# Exploring an antibody interface with bacterial ribosomal protein bL21

The starting design is an antibody Fv, a pair of heavy and light variable domains, seated against bL21, a protein of the bacterial large ribosomal subunit. Its heavy chain covers a largely hydrophobic patch on the target's strands, while its light chain reaches a neighboring loop and helix.

Target sequence: MYAIVKTGGKQYKVAEGDLVKVEKIEGEPGSAVALTPVLVVDGADLTSGDKLENVAVNAEIVEHVRGPKIRGMHYKNKTGYKRRWGHRQALTVLKITGIK

Starting design: VH: QVQLVQSGAEVKKPGASVKVSCKASGYDDDIYFMNWVRQAPRQGLEWMGMILVELGVPRYAQKFKDRVTMTRDTSTSTVYMELSSLRSEDTAVYYCARADPGSYGFALSYWGQGTLVTVSS VL: DIVMTQTPLSLSVTPGQPASISCRSSESLLTKKGENLLYWYLHKPGQPPQLLIYLASNRYSGVPDRFSGSGSGTDFTLKISRVEAEDVGVYYCMQNLDLRYTFGGGTKVEIK

The two are predicted to dock like this:
Amino acid sequence: MYAIVKTGGKQYKVAEGDLVKVEKIEGEPGSAVALTPVLVVDGADLTSGDKLENVAVNAEIVEHVRGPKIRGMHYKNKTGYKRRWGHRQALTVLKITGIK
Amino acid sequence: QVQLVQSGAEVKKPGASVKVSCKASGYDDDIYFMNWVRQAPRQGLEWMGMILVELGVPRYAQKFKDRVTMTRDTSTSTVYMELSSLRSEDTAVYYCARADPGSYGFALSYWGQGTLVTVSS
Amino acid sequence: DIVMTQTPLSLSVTPGQPASISCRSSESLLTKKGENLLYWYLHKPGQPPQLLIYLASNRYSGVPDRFSGSGSGTDFTLKISRVEAEDVGVYYCMQNLDLRYTFGGGTKVEIK
Repeated sequence: MYAIVKTGGKQYKVAEGDLVKVEKIEGEPGSAVALTPVLVVDGADLTSGDKLENVAVNAEIVEHVRGPKIRGMHYKNKTGYKRRWGHRQALTVLKITGIK
Repeated sequence: QVQLVQSGAEVKKPGASVKVSCKASGYDDDIYFMNWVRQAPRQGLEWMGMILVELGVPRYAQKFKDRVTMTRDTSTSTVYMELSSLRSEDTAVYYCARADPGSYGFALSYWGQGTLVTVSS
Repeated sequence: DIVMTQTPLSLSVTPGQPASISCRSSESLLTKKGENLLYWYLHKPGQPPQLLIYLASNRYSGVPDRFSGSGSGTDFTLKISRVEAEDVGVYYCMQNLDLRYTFGGGTKVEIK
């Protein structure tokens, strides 16, 4: 059994016990989070739409991490300005604790 | 880029069966629905059913439930639609159309070129 | 099955003039999450159908902004603000509630 969930504008295939990196979600490590399913697949059984109203995809925040560094070059200045500015995507590692 | 290429036109007698193929390329995984939609001459579009390609699980429109079989071969990225006990009213262009879970509300976003099936005595 | 009814059956439009196509469903297409499961397709001669509008009002990628969708529940409208020669074809509304798809009967758009 697995679900397709949508969070942070992106979609993820998840099953109980999975570790998944998603767009940052607010909360402390160890906190419970509910994910929004768009499809649940259980063998031949497909659940979608309003029939998902009572379906919960439960997760726990494991940690917050950053994605790859991307360097920015927006300023030029002769006074020794460093070109080490970077952008790193904020991500959250979730453990999927159940689909019910 | 997803592309769907269907098998060529077919001519059949009443009572026969036809099997149309739809090969997907430019894919990223098997988690999608392949749908079949037909159009008879001077008629509208008619949904026949779909298959979840990853599991090979079909869902058929009630009208076709007893005559249609949808299957897939994941090794070739190909889906098949077989329609049995053909009648003259089954003369139509048959399209495969792909829907990705949660994308665009499960819209039929990618379409094959169509396969003309002619049923005549 | 959910019945989709389109009006008019055909339109003959002077180039550059607006066009409006109506679609009515036998059941509400509005989900509890506020989405309308209504889609618009264009079937041009010699081509497969193409998606124009998804979830009632969102333009699909590459679709010109002269196309707009509106409506909610059971009543929906596709508008073309300025019809061009390339817009000729048959327009279909579609619903997919419970992942079971039905199309409207189609509206043929022609240039006069």

Residues are numbered sequentially along each chain. On the heavy side, Ile31 in CDR-H1 rests against target Ile4 and Lys13, and Phe33 lies on target Leu39 and Leu46. From heavy CDR-H2, Leu52 meets target Val41, Val57 meets target Ala44, and Glu54 hydrogen-bonds to target Tyr2. On the light side, Lys32 in CDR-L1 makes a backbone hydrogen bond with target Asp50 and a salt bridge with target Glu53, while Leu99 in CDR-L3 leans on target Ser48.

All structures and binding outcomes here are computed estimates, untested by experiment. Each swap is made in the best design so far, called the working design, and judged against it.

## 1. Light D98M

With light D98M, predicted binding comes out weaker than for the starting design. Light Asp98, in CDR-L3, only grazes target Ser48 and Lys51, whereas methionine settles against that lysine. The closer fit comes at the price of a negative charge near a positive one. Because charges attract without touching, the aspartate may contribute more than its slight contact suggests, and it stays.

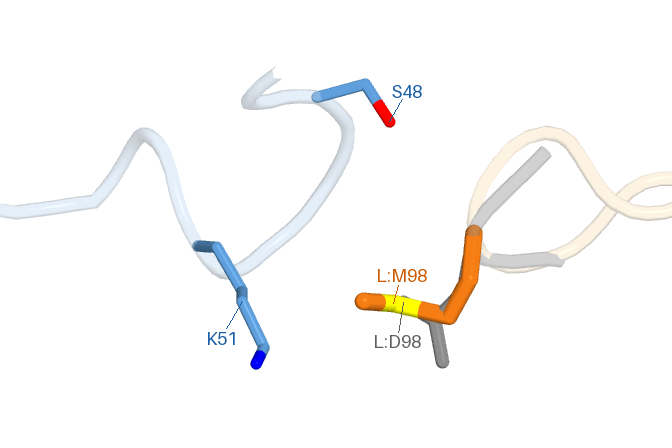
Light D98M is shown with the old side chain in gray, the new one in orange, and target Ser48 and Lys51 in blue. Each close-up shows one of several predicted models, with close polar atoms joined by dashes; only those that persist from model to model count as bonds in the text.

## 2. Light D98Y

In this model, light D98Y appears to leave the antibody worse at binding bL21. Tyrosine brushes target Ser48, as aspartate does, but has no contact with target Lys51. Its hydroxyl is polar yet uncharged, so it is probably a poor substitute for a carboxylate near lysine. The swap is dropped.

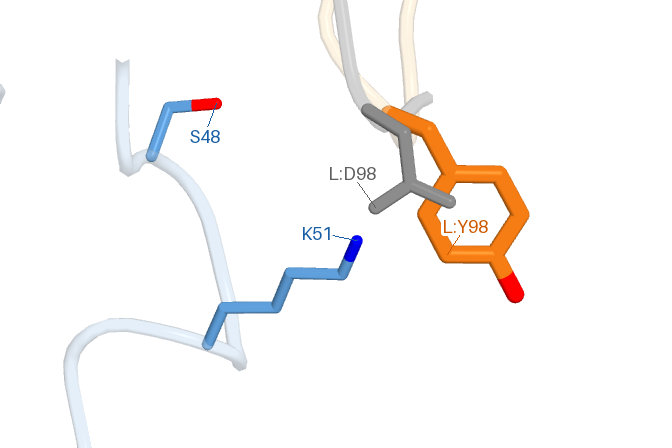
Light D98Y is shown beside target Ser48 and Lys51.

## 3. Light D98F

For light D98F, the prediction is reduced binding. Phenylalanine gives up the aspartate's faint contacts and finds no lasting partner, although heavy Phe106 now reaches target Leu39. A flexible side chain and two aromatic ones have all fallen short here, which points to the lost charge as a common cause. The starting design remains the working design.

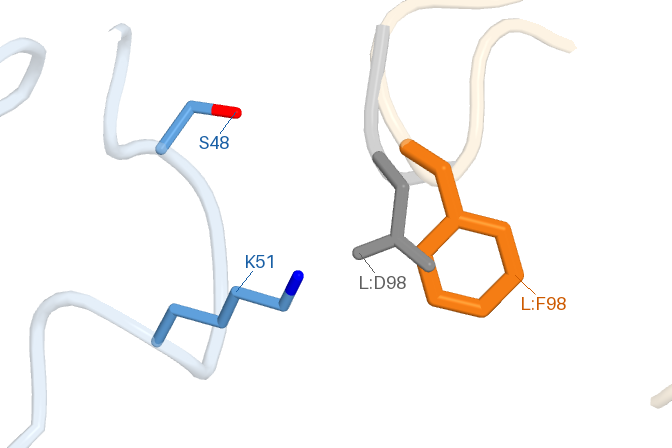
Light D98F appears with target Ser48 and Lys51.

## 4. Heavy V57G

The heavy V57G variant is predicted to bind less tightly than the working design. Heavy Val57 fits against Ala44 in a target loop, and glycine, having no side chain, loses that contact. Glycine also allows more backbone motion, which could loosen CDR-H2. Valine is kept.

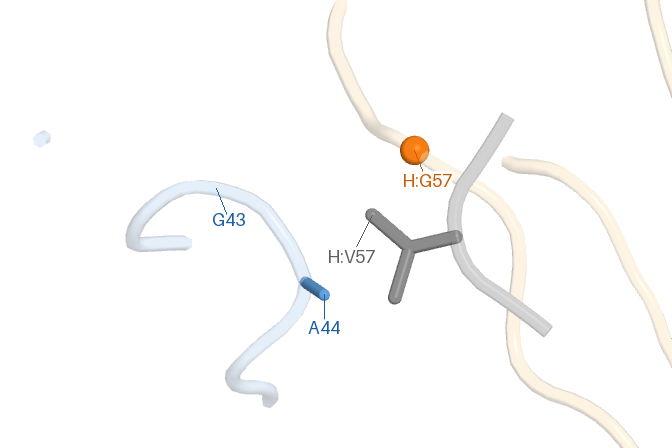
Heavy V57G is drawn near target Gly43 and Ala44.

## 5. Heavy F33Y

With heavy F33Y, computed binding comes out far weaker than for the working design. Phenylalanine lies on target Leu39 and Leu46, but the tyrosine variant cannot be placed reliably on the target, so there are no new contacts to inspect. Tyrosine differs only by a hydroxyl. Plausibly that group crowds the leucines or is buried without a hydrogen-bond partner. Phenylalanine stays.

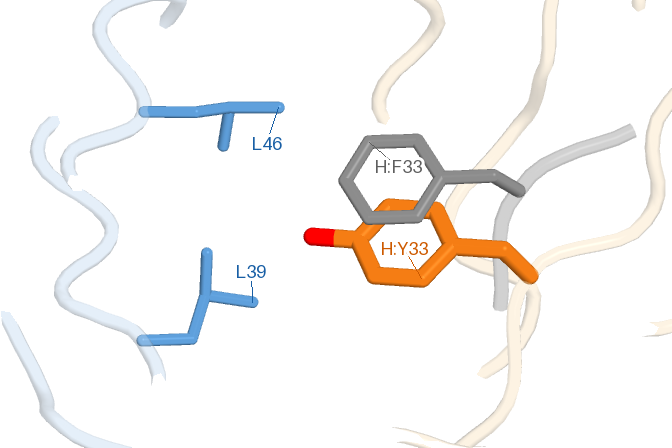
Heavy F33Y is shown with target Leu39 and Leu46.

## 6. Light T31E

Light T31E appears, in the model, to make the antibody better at binding. Threonine at this CDR-L1 position only skims target Asp50. The longer glutamate lies against target Gly49 and Asp50 and hydrogen-bonds to the backbone of the latter.

This brings two negative charges close together, which is normally unfavorable. A backbone NH can donate a hydrogen bond whatever the charge on its side chain, however, and the added bond and packing seem to outweigh the repulsion. Light T31E joins the working design.

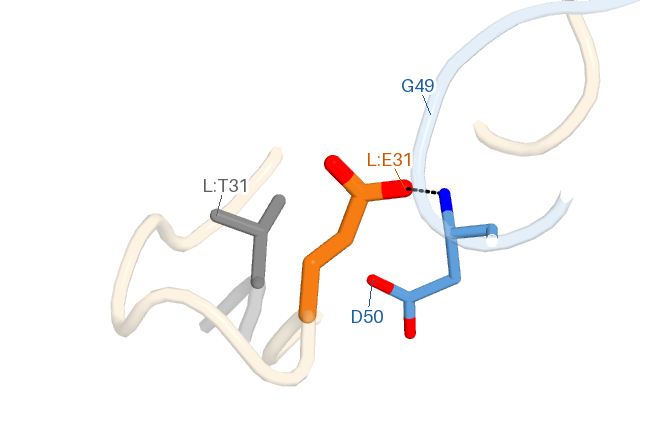
Light T31E appears alongside target Gly49 and Asp50.

## 7. Heavy R59M

The predicted call on heavy R59M is that it reduces binding. Arginine, in CDR-H2, rests on target Leu46, while methionine makes no persistent contact. Added packing between light Lys32 and target Glu53 does not compensate. Methionine might seem the natural partner for leucine, but arginine has its own hydrocarbon stretch and a longer reach, which may matter here. Arginine is retained.

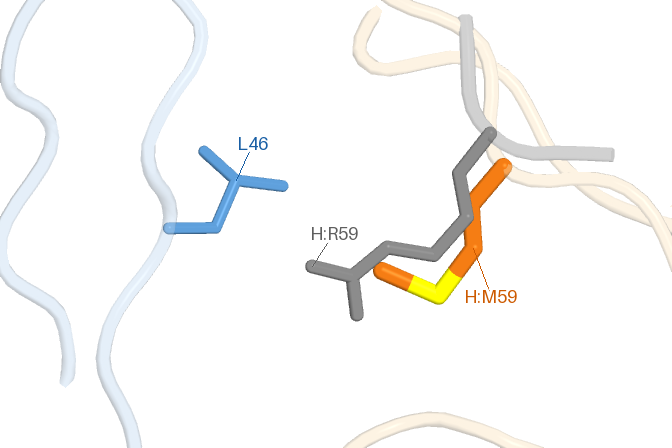
Heavy R59M is drawn with target Leu46.

## 8. Light K32Q

The light K32Q variant is expected to bind much less tightly than the working design. Lysine engages the target helix through contact and a backbone hydrogen bond with Asp50, plus a salt bridge with Glu53. With glutamine, no trustworthy bound arrangement emerges. A neutral amide cannot form a salt bridge, so the positive charge is probably important on this acidic patch. Lysine stays.

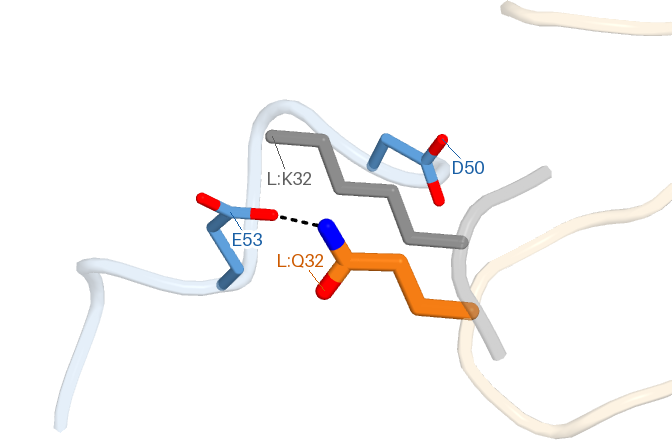
Light K32Q is shown near target Asp50 and Glu53.

## 9. Light E31Y

With light E31Y, modeled binding comes out far weaker than for the working design. Glutamate sits against target Gly49 and Asp50 and bonds to the backbone there, whereas the tyrosine design has no dependable placement. Losing that bond is unlikely to be the whole explanation, since threonine also lacks it and still permits a bound structure. The ring may simply be too bulky. Glutamate is kept.

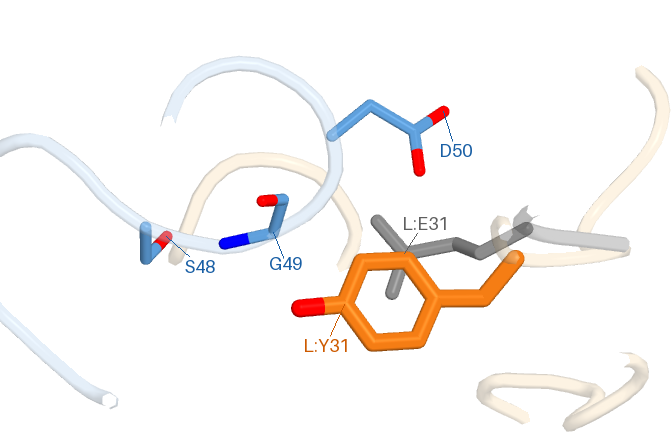
Light E31Y appears with target Ser48, Gly49 and Asp50.

## 10. Heavy M34I

In this model, heavy M34I appears to improve binding. Neither methionine nor isoleucine at this CDR-H1 position holds a contact with the target. The gains occur elsewhere: heavy Leu55 meets target Val41, heavy Arg59 hydrogen-bonds to the backbone of target Leu46, and heavy Phe106 rests on target Ser48.

This position usually faces into the antibody domain, so a branched side chain might adjust how the loops sit, though the contacts do not establish a mechanism. Heavy M34I is carried forward with light T31E.

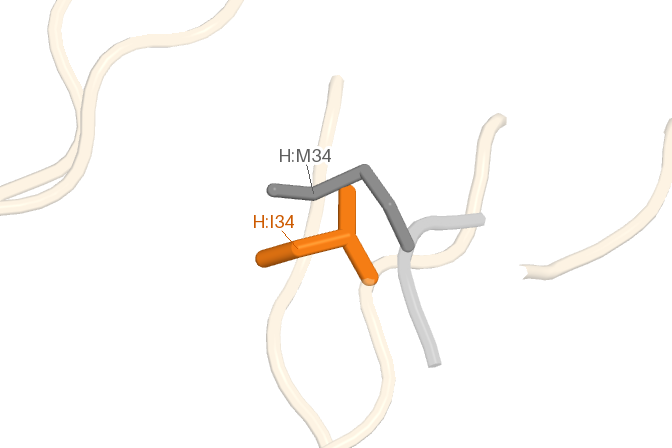
Heavy M34I is shown with no target residue near enough to draw.

## 11. Light L99H

For light L99H, the prediction is a large loss of binding. Histidine keeps the leucine's contact with target Ser48 and adds a hydrogen bond to it. Meanwhile, heavy Leu55 leaves target Val41, and heavy Arg59 loses its bond to the backbone of target Leu46. The polar ring may shift the antibody enough that a local gain costs more across the interface. Leucine stays.

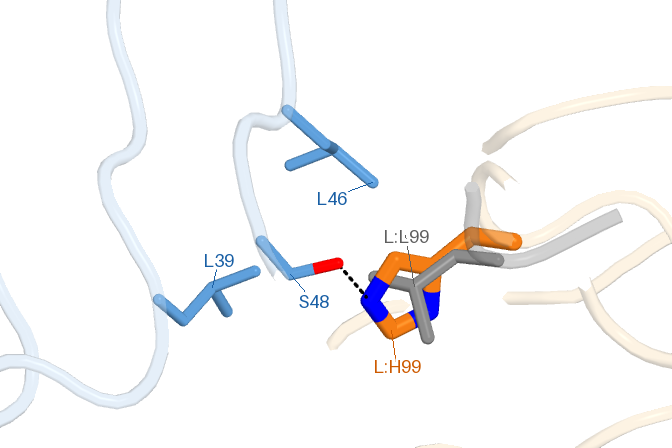
Light L99H is drawn with target Leu39, Leu46 and Ser48.

## 12. Heavy P101V

The heavy P101V variant is predicted to bind more tightly than the working design. Proline, in CDR-H3, rests against target Gln11. Valine instead reaches target Ile4 and Leu39 and makes a backbone hydrogen bond with Gln11. Its branched hydrocarbon suits those nonpolar strand residues, and replacing proline frees a backbone NH, so both features may help.

Elsewhere, heavy Leu52 gains contact with target Leu39 and heavy Glu54 with target Lys13, while heavy Asp29 loses a hydrogen bond to target Gln11. Heavy P101V enters the working design.

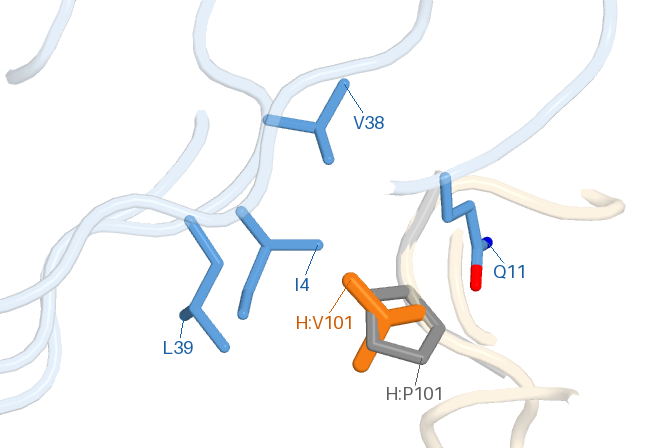
Heavy P101V is shown among target Ile4, Gln11, Val38 and Leu39.

## 13. Heavy F33P

With heavy F33P, predicted binding comes out far weaker than for the working design. Proline keeps none of the phenylalanine's hold on target Leu39 and Leu46. Although heavy Leu52 picks up target Val41, heavy Leu55 parts from target Lys13, heavy Val57 parts from target Leu46, and heavy Val101 loses its bond to target Gln11. Proline is probably too small to cover the leucines and may also distort the backbone. The swap is set aside.

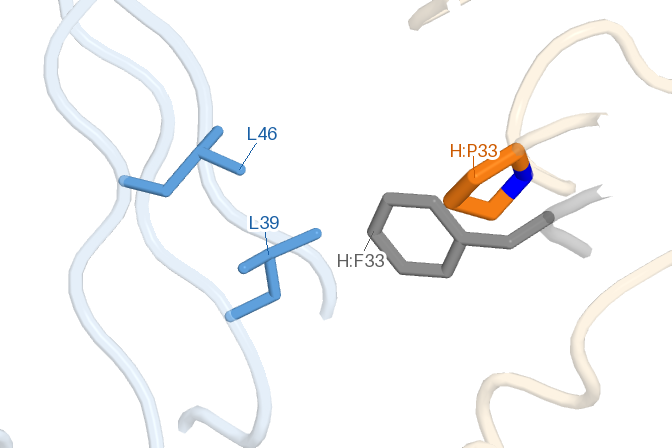
Heavy F33P appears beside target Leu39 and Leu46.

## 14. Heavy V57D

As modeled, heavy V57D leaves the antibody much worse at binding. In the working design, valine touches target Ala44 and Leu46, and aspartate trades these contacts for a hydrogen bond to target Tyr2. Heavy Leu52 also loses target Leu39, heavy Glu54 loses its packing against target Lys13, and heavy Arg59 loses its bond to target Leu46. Taken with the glycine result, this suggests that the position needs nonpolar bulk. Valine remains.

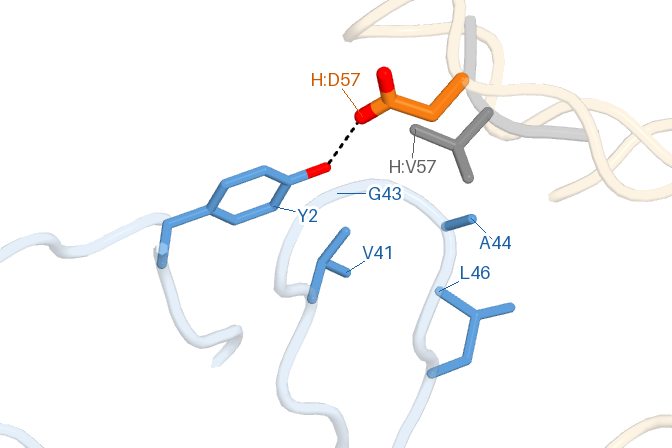
Heavy V57D is drawn with target Tyr2, Val41, Gly43, Ala44 and Leu46.

## 15. Heavy L52E

The predicted call on heavy L52E is sharply reduced binding. Leucine sits on target Leu39, whereas glutamate lies against target Tyr2 and hydrogen-bonds to it. Its CDR-H2 neighbors suffer too: heavy Leu55 loses target Lys13 and Val41, and heavy Val57 loses target Leu46. Stripping water from a carboxylate is costly, and the new bond probably cannot repay the disruption of this hydrophobic cluster. Leucine is kept.

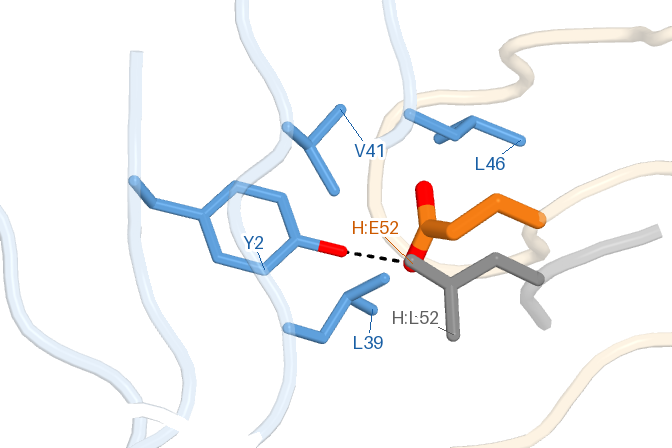
Heavy L52E is shown with target Tyr2, Leu39, Val41 and Leu46.

## What bL21 asks of a binder

The best design overall combines heavy M34I+P101V with light T31E. It is predicted to bind far better than the starting design, and its interface is modeled with confidence.

Final design: VH: QVQLVQSGAEVKKPGASVKVSCKASGYDDDIYFINWVRQAPRQGLEWMGMILVELGVPRYAQKFKDRVTMTRDTSTSTVYMELSSLRSEDTAVYYCARADVGSYGFALSYWGQGTLVTVSS VL: DIVMTQTPLSLSVTPGQPASISCRSSESLLEKKGENLLYWYLHKPGQPPQLLIYLASNRYSGVPDRFSGSGSGTDFTLKISRVEAEDVGVYYCMQNLDLRYTFGGGTKVEIK

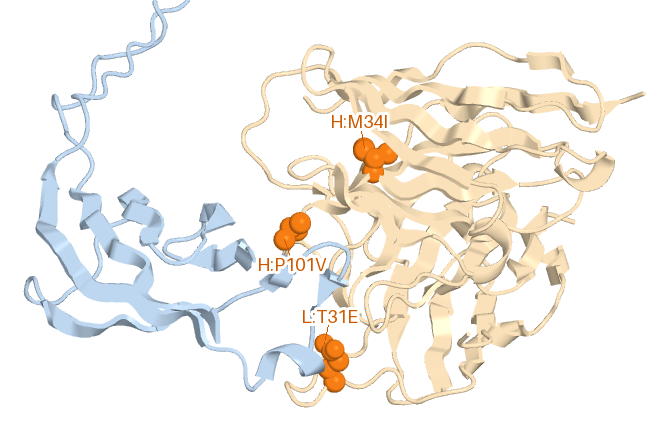
The whole final complex is shown with the target in pale blue, the antibody in pale orange, and the side chains that differ from the start as orange spheres.

The predictions favor nonpolar coverage of target Ile4, Leu39, Val41, Ala44 and Leu46. The heavy chain supplies it through Ile31, Phe33, Leu52, Leu55, Val57 and Val101, with Ile34 apparently helping indirectly. Polar contacts accompany this patch: heavy Ile31 and Val101 make backbone hydrogen bonds with target Gln11, heavy Gly102 makes one with target Lys6, and the long heavy Arg59 bonds to the backbone of target Leu46. Heavy Glu54 forms a salt bridge with target Lys13.

At the target helix, the predictions favor complementary charges, with light Lys32 paired with target Glu53 and light Asp98 with target Lys51 in the final model. They also favor glutamate at light position 31, reaching the backbone of target Asp50, and leucine at light position 99, which joins heavy Phe106 against target Ser48.

They argue against acidic side chains at heavy positions 52 and 57, glycine at heavy 57, tyrosine or proline at heavy 33, and methionine at heavy 59. In the light chain, they discourage removing the charge at 32 or 98, or placing tyrosine at 31 or histidine at 99. Across these designs, a new hydrogen bond is predicted to help when it comes with added packing, and to fall short when existing hydrophobic contacts are given up for it.